Interviewer: What surface does this nanobody cover on its target, the probable mitochondrial tetraacyldisaccharide 4'-kinase (LPXK) of Arabidopsis thaliana?

The target is: IASSLYGVALQIRRSLYRYSLLQKHRLPVPVISVGNLSWGGNGKTPMVEYISQFLVDSGLTPLILTRGYAGGDEVKMLERHLRGGPVKIGVGANRAATAALFLDKYGCVDSSSLRSFFDLHERAQVWTISEKIGCIILDDGMQHWSLSRDLEIVMLNGLNPWGNGHLMPHGPLREPLLALERADVAVVHHVDLITKQSLRDIENMIQGFKKSIPIFYSKMVPKYLFDVKNARSHVALEALRCASVLCVSAIGSADAFVKSIEMTGAHYVDRLDFSDHHLFEAEDVETMSRRAKGLEHKSNCKPIIVVTEKDYDRDPEILKCLDSYTVLVLCSELQITPILETDVDSFNYTLMKALAAKFYVSS

The starting binder is: QVQLVESGGGVVQPGRSLRLSCAASGFTFSWYAMAWYRQAPGKQRELVAFISFGGNWTNYADSVKGRFTISRDNSKNTMYLQMNSLKPEDTAVYYCARVVIYEVSGKHRVFDYWGQGTQVTVSS

Predicted complex (target, then binder):
């Protein structure tokens, strides 16, 4: 019933934009939207970070626009990862107002310079255009129709791409699947955790809505750990080899996290799963201690407690209360694989090509 | 409806301390960054301190660095300003404000609501 009312509201909003009764804002720099159709585990935030770093390495200063959900977990992690670099991060519900504020303060790269930049993207030589903003990335932007975008990237959780098929609040879908027609690129996340048949089924469903859409695959790859008591520490994954590990998480993909730890060669792996977005409390720390003591007894060695970056960034201080145990944070990076066939072109090339097309009429 | 209620103001002697509180209601407190402003008689409002959603980032006006500490308790929907080593120049009405747009690593802030304020007077 509430899902039906939500569906009607979405139709009304769609019609208002279709008949130009609501206006879209057009910004003077390229706009990339990274979004999803359903809540949970889609790889959206890692993709925003990936695109940001790629643009910086290419010589453009990105501005990330985000609303910040659930206490701003994603904003905290993005800031920690992007700290010290040129990326600007603006937080506000009104994305157009936030964009205008930052563009006024920092300036934007003019269209002739952007045209030259995209014309030269294949030379691999880049220059940094100081603090001027060269591109905007809308974090969770698919449902934010008031801004025109030049590229719509849709993230899908390969483990559960469609949920129960129902709109919120009855199910996890934020829009009907037909909304895939608006996507320019689809990315299936967690492809390392699904069968080839499931992947083909997902691809067929996507292509049923938009036949020629480029589809990419992604997964999270562990890289290193750090100690919660010293965030500057750098611990190699090999430190978990032959260890007893207690995996603690409050994320949507706890199975992926635990599998990553098992792949390190740990001798014993136990897990303590909380619901997604759970904010750890003193009672939870006590539970972690009890579980760790049980594992210590069973394995005859003191276990290492491992948490995700998201859990750390949610409340870094609460985990320091585990004085008796080493608590490490697993740091992972998004890996994007090429699309099907012999196309060795990277996601990066597809991204740049799509943005470059905005500056040309067919010759 | 959004409400921000400041408390803890008063009259104190130079060198003493006060702790201001801002009780928030009518919105999801943990989703918003917050700030303290002050306004002395005949002067423009001055940003005193800023704190991010989870308390990880704070910024202070140069005039209060090392003396004032902003904090928040998201479980109690309350923001605090611990003011130590108070000076006559700190005399002002102090306002709690909700931040709607901010730059994560910068000083750019936009506010949409603030409270009625609480008077702090530092005099001998």
């Amino acid at each position: 019933i509430a899902s039906s009312l939500y569906g009607v509201a979405l139709q009304i909003r769609r019609s208002l934009y279709r008949y130009s009764l609501l206006q879209k804002h057009r910004l003077p720099v390229p706009v990339i939207s990274v979004g999803n159709l359903s809540w949970g585990g889609n790889g959206k935030t890692p993709m925003v970070e990936y695109i940001s770093q790629f643009l910086v390495d290419s010589g453009l200063t990105p501005l990330i626009l985000t609303r910040g959900y659930a206490g701003g977990d994603e904003v905290k992690m993005l800031e920690r990862h992007l700290r010290g670099g040129p990326v600007k991060i603006g937080v506000g519900a009104n994305r157009a107002a936030t964009a205008a504020l930052f563009l006024d303060k920092y300036g934007c790269v003019d269209s002739s310079s952007l045209r030259s930049f995209f014309d030269l993207h294949e030379r691999a030589q880049v220059w940094t255009i100081s603090e001027k903003i060269g591109c905007i990335i809308l974090d969770d932007g698919m449902q934010h129709w008031s801004l025109s975008r030049d590229l719509e990237i849709v993230m899908l959780n390969g483990l559960n791409p469609w949920g129960n098929g129902h709109l919120m609040p009855h199910g996890p879908l934020r829009e009907p699947l037909l909304a895939l027609e608006r996507a320019d690129v689809a990315v299936v996340h967690h492809v390392d955790l699904i069968t080839k048949q499931s992947l083909r089924d997902i691809e067929n469903m996507i292509q049923g809505f938009k036949k020629s859409i480029p589809i990419f695959y992604s997964k999270m790859v562990p890289k290193y750990l750090f100690d919660v008591k010293n965030a500057r520490s750098h611990v190699a994954l090999e430190a978990l080899r032959c260890a007893s590990v207690l995996c603690v998480s409050a994320i949507g993909s706890a199975d992926a996290f635990v599998k990553s730890i098992e792949m390190t060669g740990a001798h014993y792996v136990d897990r303590l799963d909380f619901s997604d977005h759970h904010l750890f409390e003193a009672e939870d720390v006590e539970t972690m201690s009890r579980r760790a003591k049980g594992l210590e007894h069973k394995s005859n060695c003191k276990p290492i407690i491992v948490v995700t970056e998201k859990d750390y960034d949610r409340d870094p201080e609460i985990l320091k209360c585990l004085d008796s145990y080493t608590v490490l944070v697993l740091c992972s990076e998004l890996q994007i694989t090429p699309i099907l066939e012999t196309d060795v072109d990277s996601f990066n090339y597809t991204l740049m090509k799509a943005l470059a097309a905005k500056f040309y009429v067919s010759s | 409806q959004v409400q921000l209620v400041e408390s803890g103001g008063g009259v104190v002697q130079p060198g003493r301390s006060l702790r201001l509180s801002c009780a928030a209601s009518g919105f999801t407190f943990s989703w918003y960054a917050m700030a303290w402003y002050r306004q002395a008689p005949g002067k423009q409002r001055e940003l005193v301190a800023f704190i991010s959603f989870g308390g990880n980032w704070t910024n202070y006006a140069d005039s209060v660095k090392g003396r004032f500490t902003i904090s928040r308790d998201n479980s109690k929907n309350t923001m605090y300003l611990q003011m130590n080593s108070l000076k006559p120049e700190d005399t002002a009405v102090y306002y709690c404000a909700r931040v709607v747009i901010y730059e994560v690593s910068g000083k750019h802030r936009v506010f949409d609501y603030w409270g009625q304020g609480t008077q702090v007077t530092v005099s001998s």

Designer: The surface in question is a short strand flanked by helices and loops, though the starting binder has no reliable pose. Every structure and binding effect here is a computational judgment, not a measurement. Numbering is sequential along each chain, without an antibody scheme.

Interviewer: How does predicted affinity change in the first round, with binder Glu103 to Tyr and His108 to Leu?

Designer: It falls. Both sit in CDR3, but neither version docks convincingly, so contacts cannot explain why.

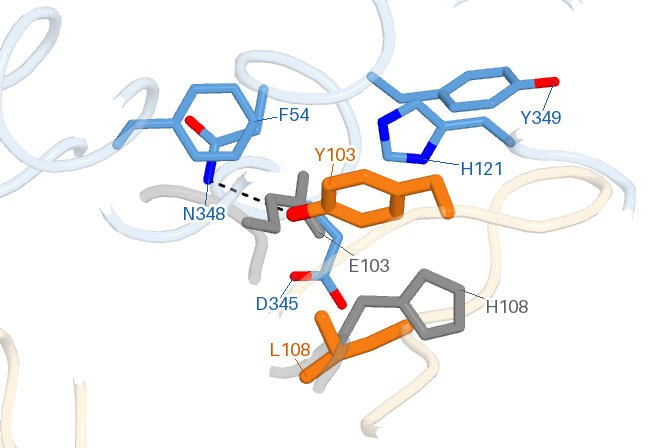
Glu103 to Tyr and His108 to Leu, overlaid on the new pose, with old side chains gray, new ones orange, and target residues including Phe54 and Tyr349 blue. The close-ups each come from a single predicted structure, whose polar contacts are dashed; a bond that most other predictions lack is treated as absent in the text.

Interviewer: Do Trp57 to His, Val104 to Asn and His108 to Phe leave the nanobody holding its target more or less tightly than the starting design does?

Designer: Less tightly, by prediction. These CDR2 and CDR3 substitutions leave the pose unsettled and are dropped.

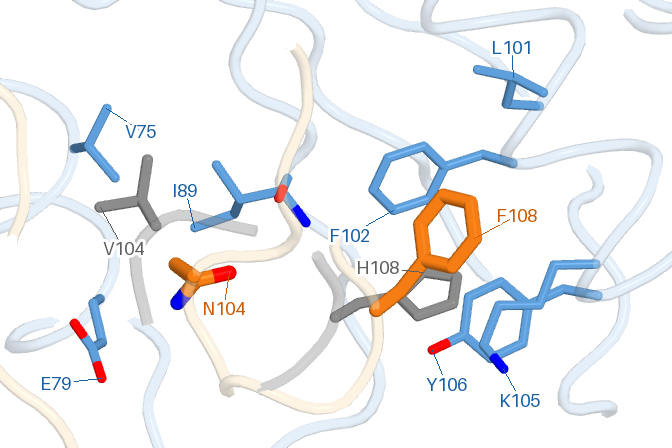
Val104 to Asn and His108 to Phe, overlaid on the new pose near target Ile89 and Phe102.

Interviewer: True or false: Asn56 to Asp, Val104 to Thr and His108 to Tyr would boost affinity.

Designer: True, predicted affinity rises sharply, and all three are kept. A credible pose appears, with Asp56 in CDR2 against target Lys76, an opposite charge. In CDR3, Thr104 touches target Glu79 and Ile89, forming a backbone hydrogen bond with the latter, while Tyr108 lies on the target helix at Leu101, Phe102 and Lys105. No single substitution can take the credit.

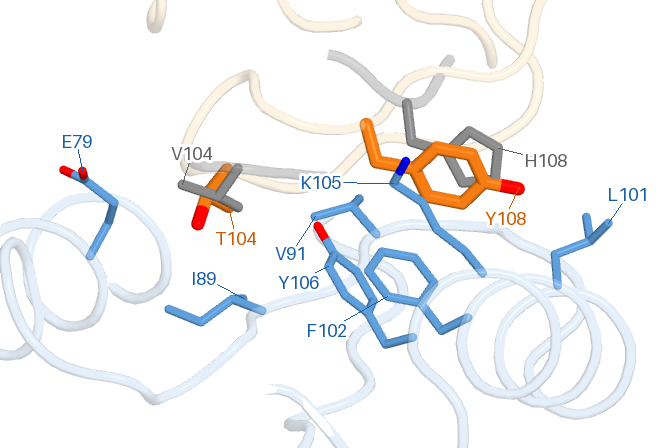
Val104 to Thr and His108 to Tyr beside target Glu79, Ile89, Leu101 and Phe102.

Interviewer: If Thr104 to Tyr and Tyr108 to Trp were the only differences from the best design so far, would binding stay the same?

Designer: No, it is predicted to drop steeply. The pose becomes unreliable, perhaps because one or both larger side chains crowd the interface.

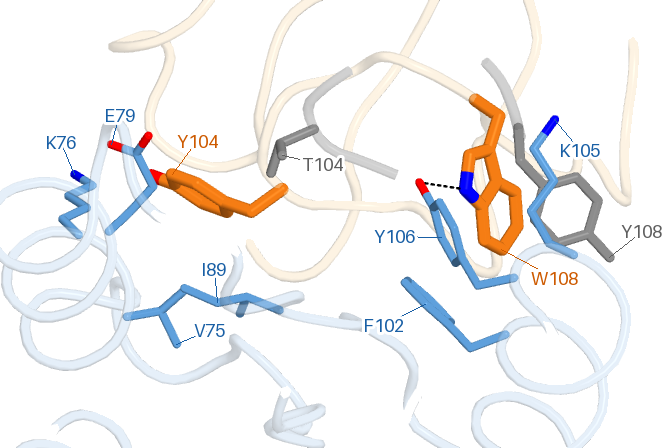
Thr104 to Tyr and Tyr108 to Trp, overlaid on the new pose near target Glu79 and Phe102.

Interviewer: Describe the effect of Phe53 to Tyr with Tyr102 to Met.

Designer: Predicted affinity falls a long way. Beforehand, Phe53 in CDR2 rests on target Gly68 and Tyr69, and Tyr102 in CDR3 pairs its backbone with target Val91. Afterward there is no dependable pose, and either substitution could be responsible.

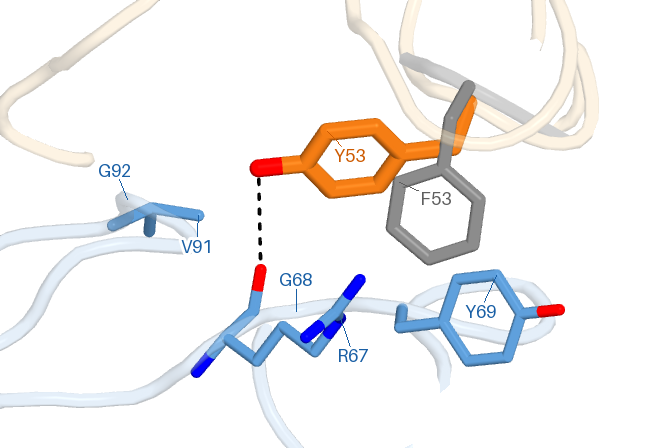
Phe53 to Tyr, overlaid on the new pose near target Gly68 and Tyr69.

Interviewer: Is binding better or worse with Tyr102 to Phe and Thr104 to Ile?

Designer: Neither; modelled binding is about equal, so the pair is not kept. Both backbone bonds to the target strand survive, suggesting the binder's Tyr102 hydroxyl is dispensable. Ile104 adds contact with target Val75 and Val91, but binder Ile101 loses target Phe102.

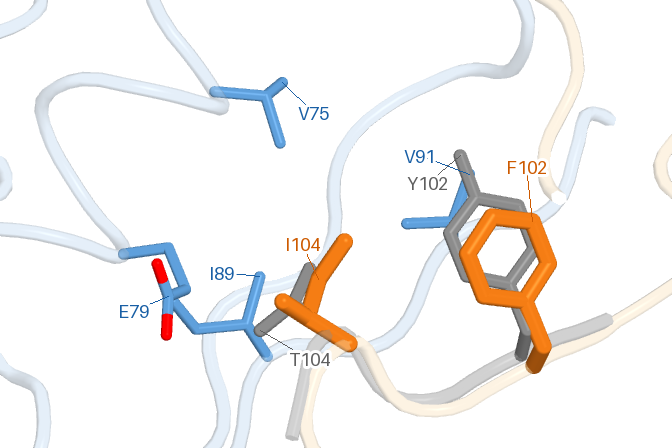
Tyr102 to Phe and Thr104 to Ile beside target Val75, Ile89 and Val91.

Interviewer: True or false: binder Val100 to Lys, Ile101 to Val and Tyr102 to Trp would raise affinity.

Designer: True, computed affinity goes up, and this CDR3 trio carries forward. Val100 only grazes target Val91 and Gly92, whereas Lys100 reaches target Leu101, plausibly using its long hydrocarbon stem. Binder Val101 retains target Thr98, Leu101 and Phe102, and Trp102 retains target Val91. Their separate contributions are unknown.

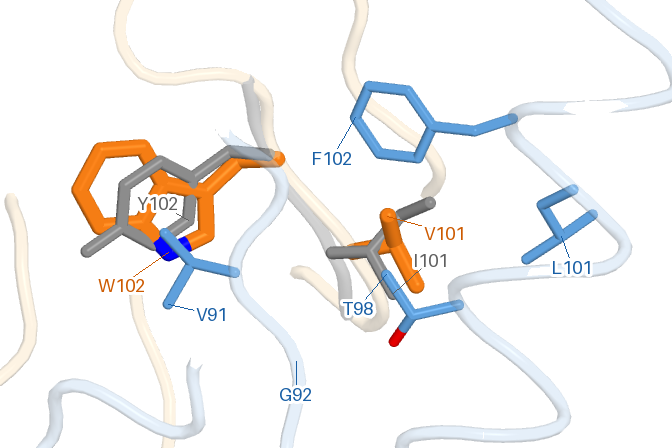
Ile101 to Val and Tyr102 to Trp beside target Val91, Thr98 and Leu101.

Interviewer: With Thr104 to Phe alone, would binding remain the same?

Designer: No, predicted binding probably decreases, so Thr104 stays. The ring adds target Val75 and Lys76 to its contacts, and binder Ser105 meets target Glu79. But binder Trp57 loses target Lys76 and Glu79, so the ring may be displacing a useful neighbor.

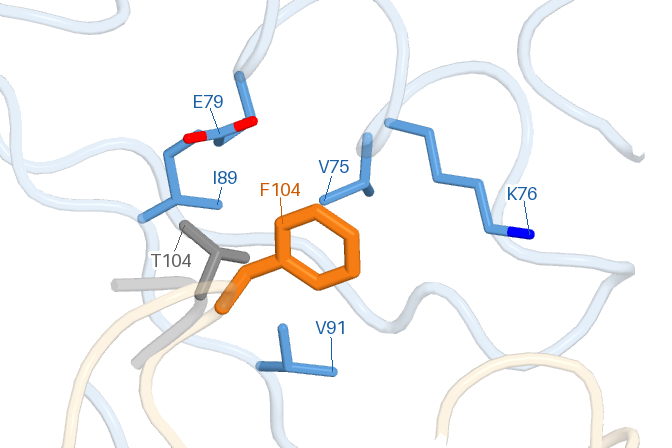
Thr104 to Phe beside target Val75, Lys76 and Glu79.

Interviewer: What happens to predicted affinity with Phe53 to Lys?

Designer: It plunges. Phe53 lies against target Gly68, Tyr69 and Val91, while the lysine version cannot be placed reliably. A positive charge may be poorly tolerated on that largely nonpolar patch.

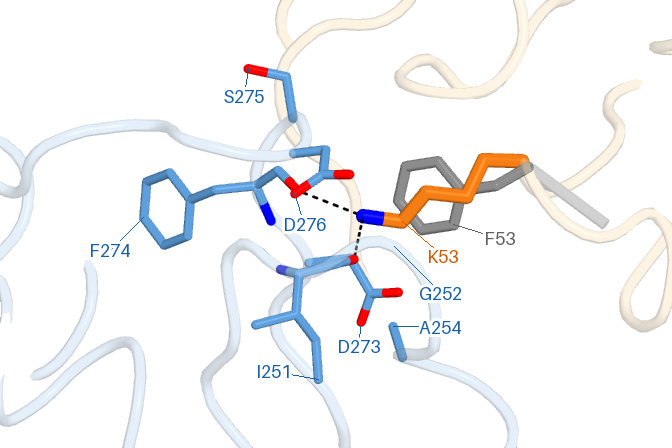
Phe53 to Lys, overlaid on the new pose near target Asp273, Phe274 and Asp276.

Interviewer: Does Asp56 to Trp give a stronger or weaker binder than the best design so far?

Designer: Probably weaker, by prediction, so Asp56 stays. Its salt bridge to target Lys76 disappears with the charge. Tryptophan gains contact with target Gly68, Gly71 and Gly72, but binder Trp31 and Phe53 both lose target Tyr69. Those losses may outweigh the gains.

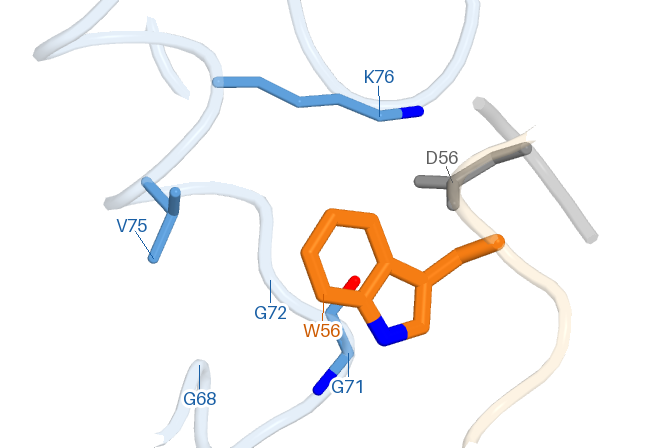
Asp56 to Trp beside target Gly68, Gly71, Gly72 and Lys76.

Interviewer: True or false: Phe53 to Ser would strengthen binding.

Designer: True, expected affinity rises, and serine is kept. The ring's packing gives way to a hydrogen bond with the backbone of target Gly68. A small, uncharged polar group apparently suits this loop better than a ring or a long, charged chain.

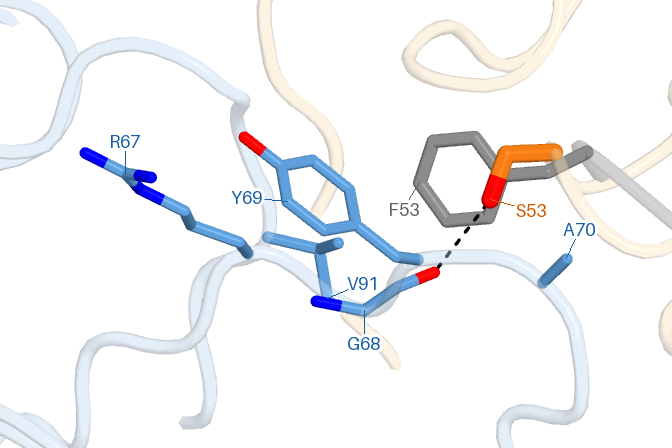
Phe53 to Ser beside target Arg67, Gly68 and Tyr69.

Interviewer: If only Trp31 to Phe were added, would binding be unchanged?

Designer: Yes, roughly, in the prediction, and Trp31 stays. This CDR1 residue contacts target Tyr69 and Ala93, whereas phenylalanine merely brushes Ala93. Binder Ser53 loses its hydrogen bond while Asp56 gains one to target Gly72, possibly compensating.

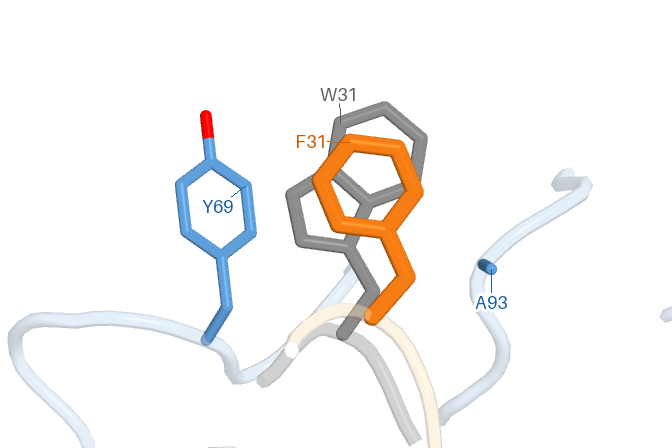
Trp31 to Phe beside target Tyr69 and Ala93.

Interviewer: Describe the round combining Trp31 to Phe, Trp102 to Glu and Thr104 to Trp.

Designer: Predicted affinity falls heavily, and no trustworthy pose remains. Since Trp31 to Phe is about neutral alone, suspicion falls on the new charge and bulk at the positions paired with target Val91 and Ile89.

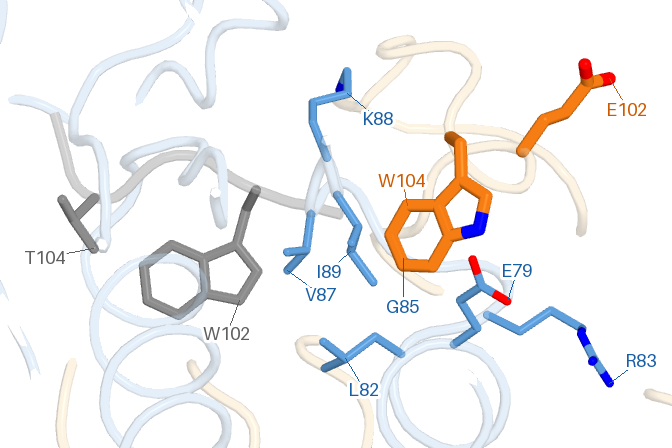
Trp102 to Glu and Thr104 to Trp, overlaid on the new pose near target Arg83, Lys88 and Ile89.

Interviewer: With Glu103 to Gln, does the nanobody bind better or worse than the best design so far?

Designer: Far worse, as modelled. Glu103 touches target Phe102 and hydrogen-bonds to target Tyr106. With glutamine the binder adopts a different pose, meeting target Asp270 and Arg291. The two side chains are similar in size, so the carboxylate seems to matter.

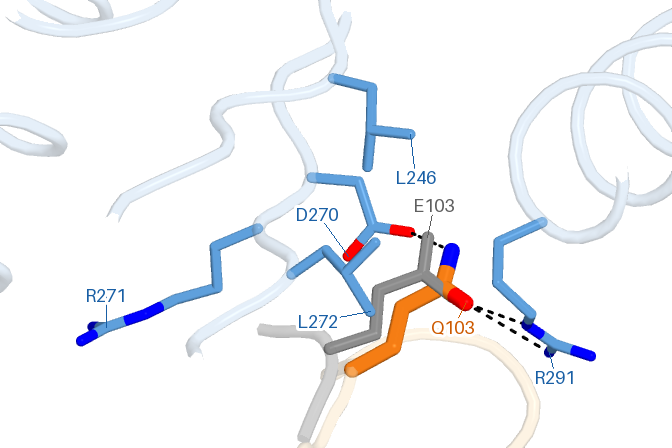
Glu103 to Gln, overlaid on the new pose near target Asp270 and Arg291.

Interviewer: Which design is best overall?

Designer: The one carrying Ser53, Asp56, Lys100, Val101, Trp102, Thr104 and Tyr108. It has a confidently modelled interface and is predicted to bind far better than the start.

Its sequence is: QVQLVESGGGVVQPGRSLRLSCAASGFTFSWYAMAWYRQAPGKQRELVAFISSGGDWTNYADSVKGRFTISRDNSKNTMYLQMNSLKPEDTAVYYCARVKVWETSGKYRVFDYWGQGTQVTVSS

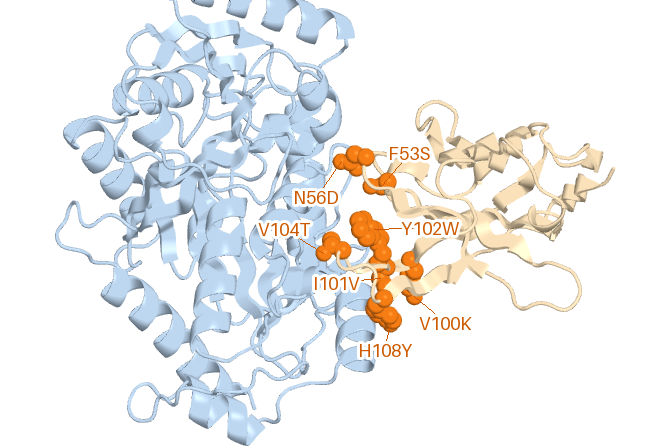
The final complex, with the target pale blue, the binder pale orange, and side chains differing from the start as orange spheres.

Interviewer: What does this target want from a binder?

Designer: The predictions favor a CDR3 whose backbone pairs with target Ile89 and Val91, with an aromatic at binder position 102 and a compact, branched residue such as threonine at 104. Against the adjacent target helix, they favor packing from binder Lys100, Val101, Tyr108 and Val110, plus a carboxylate at 103. In CDR2, they favor a small polar residue at 53 and probably an acid at 56, with Trp57 covering target Val75, Lys76 and Glu79. CDR1 aromatics rest on target Ala93.

The predictions argue against lysine at binder position 53, glutamine at 103 and, less firmly, large rings at 56 or 104, which gain contacts while their neighbors lose them.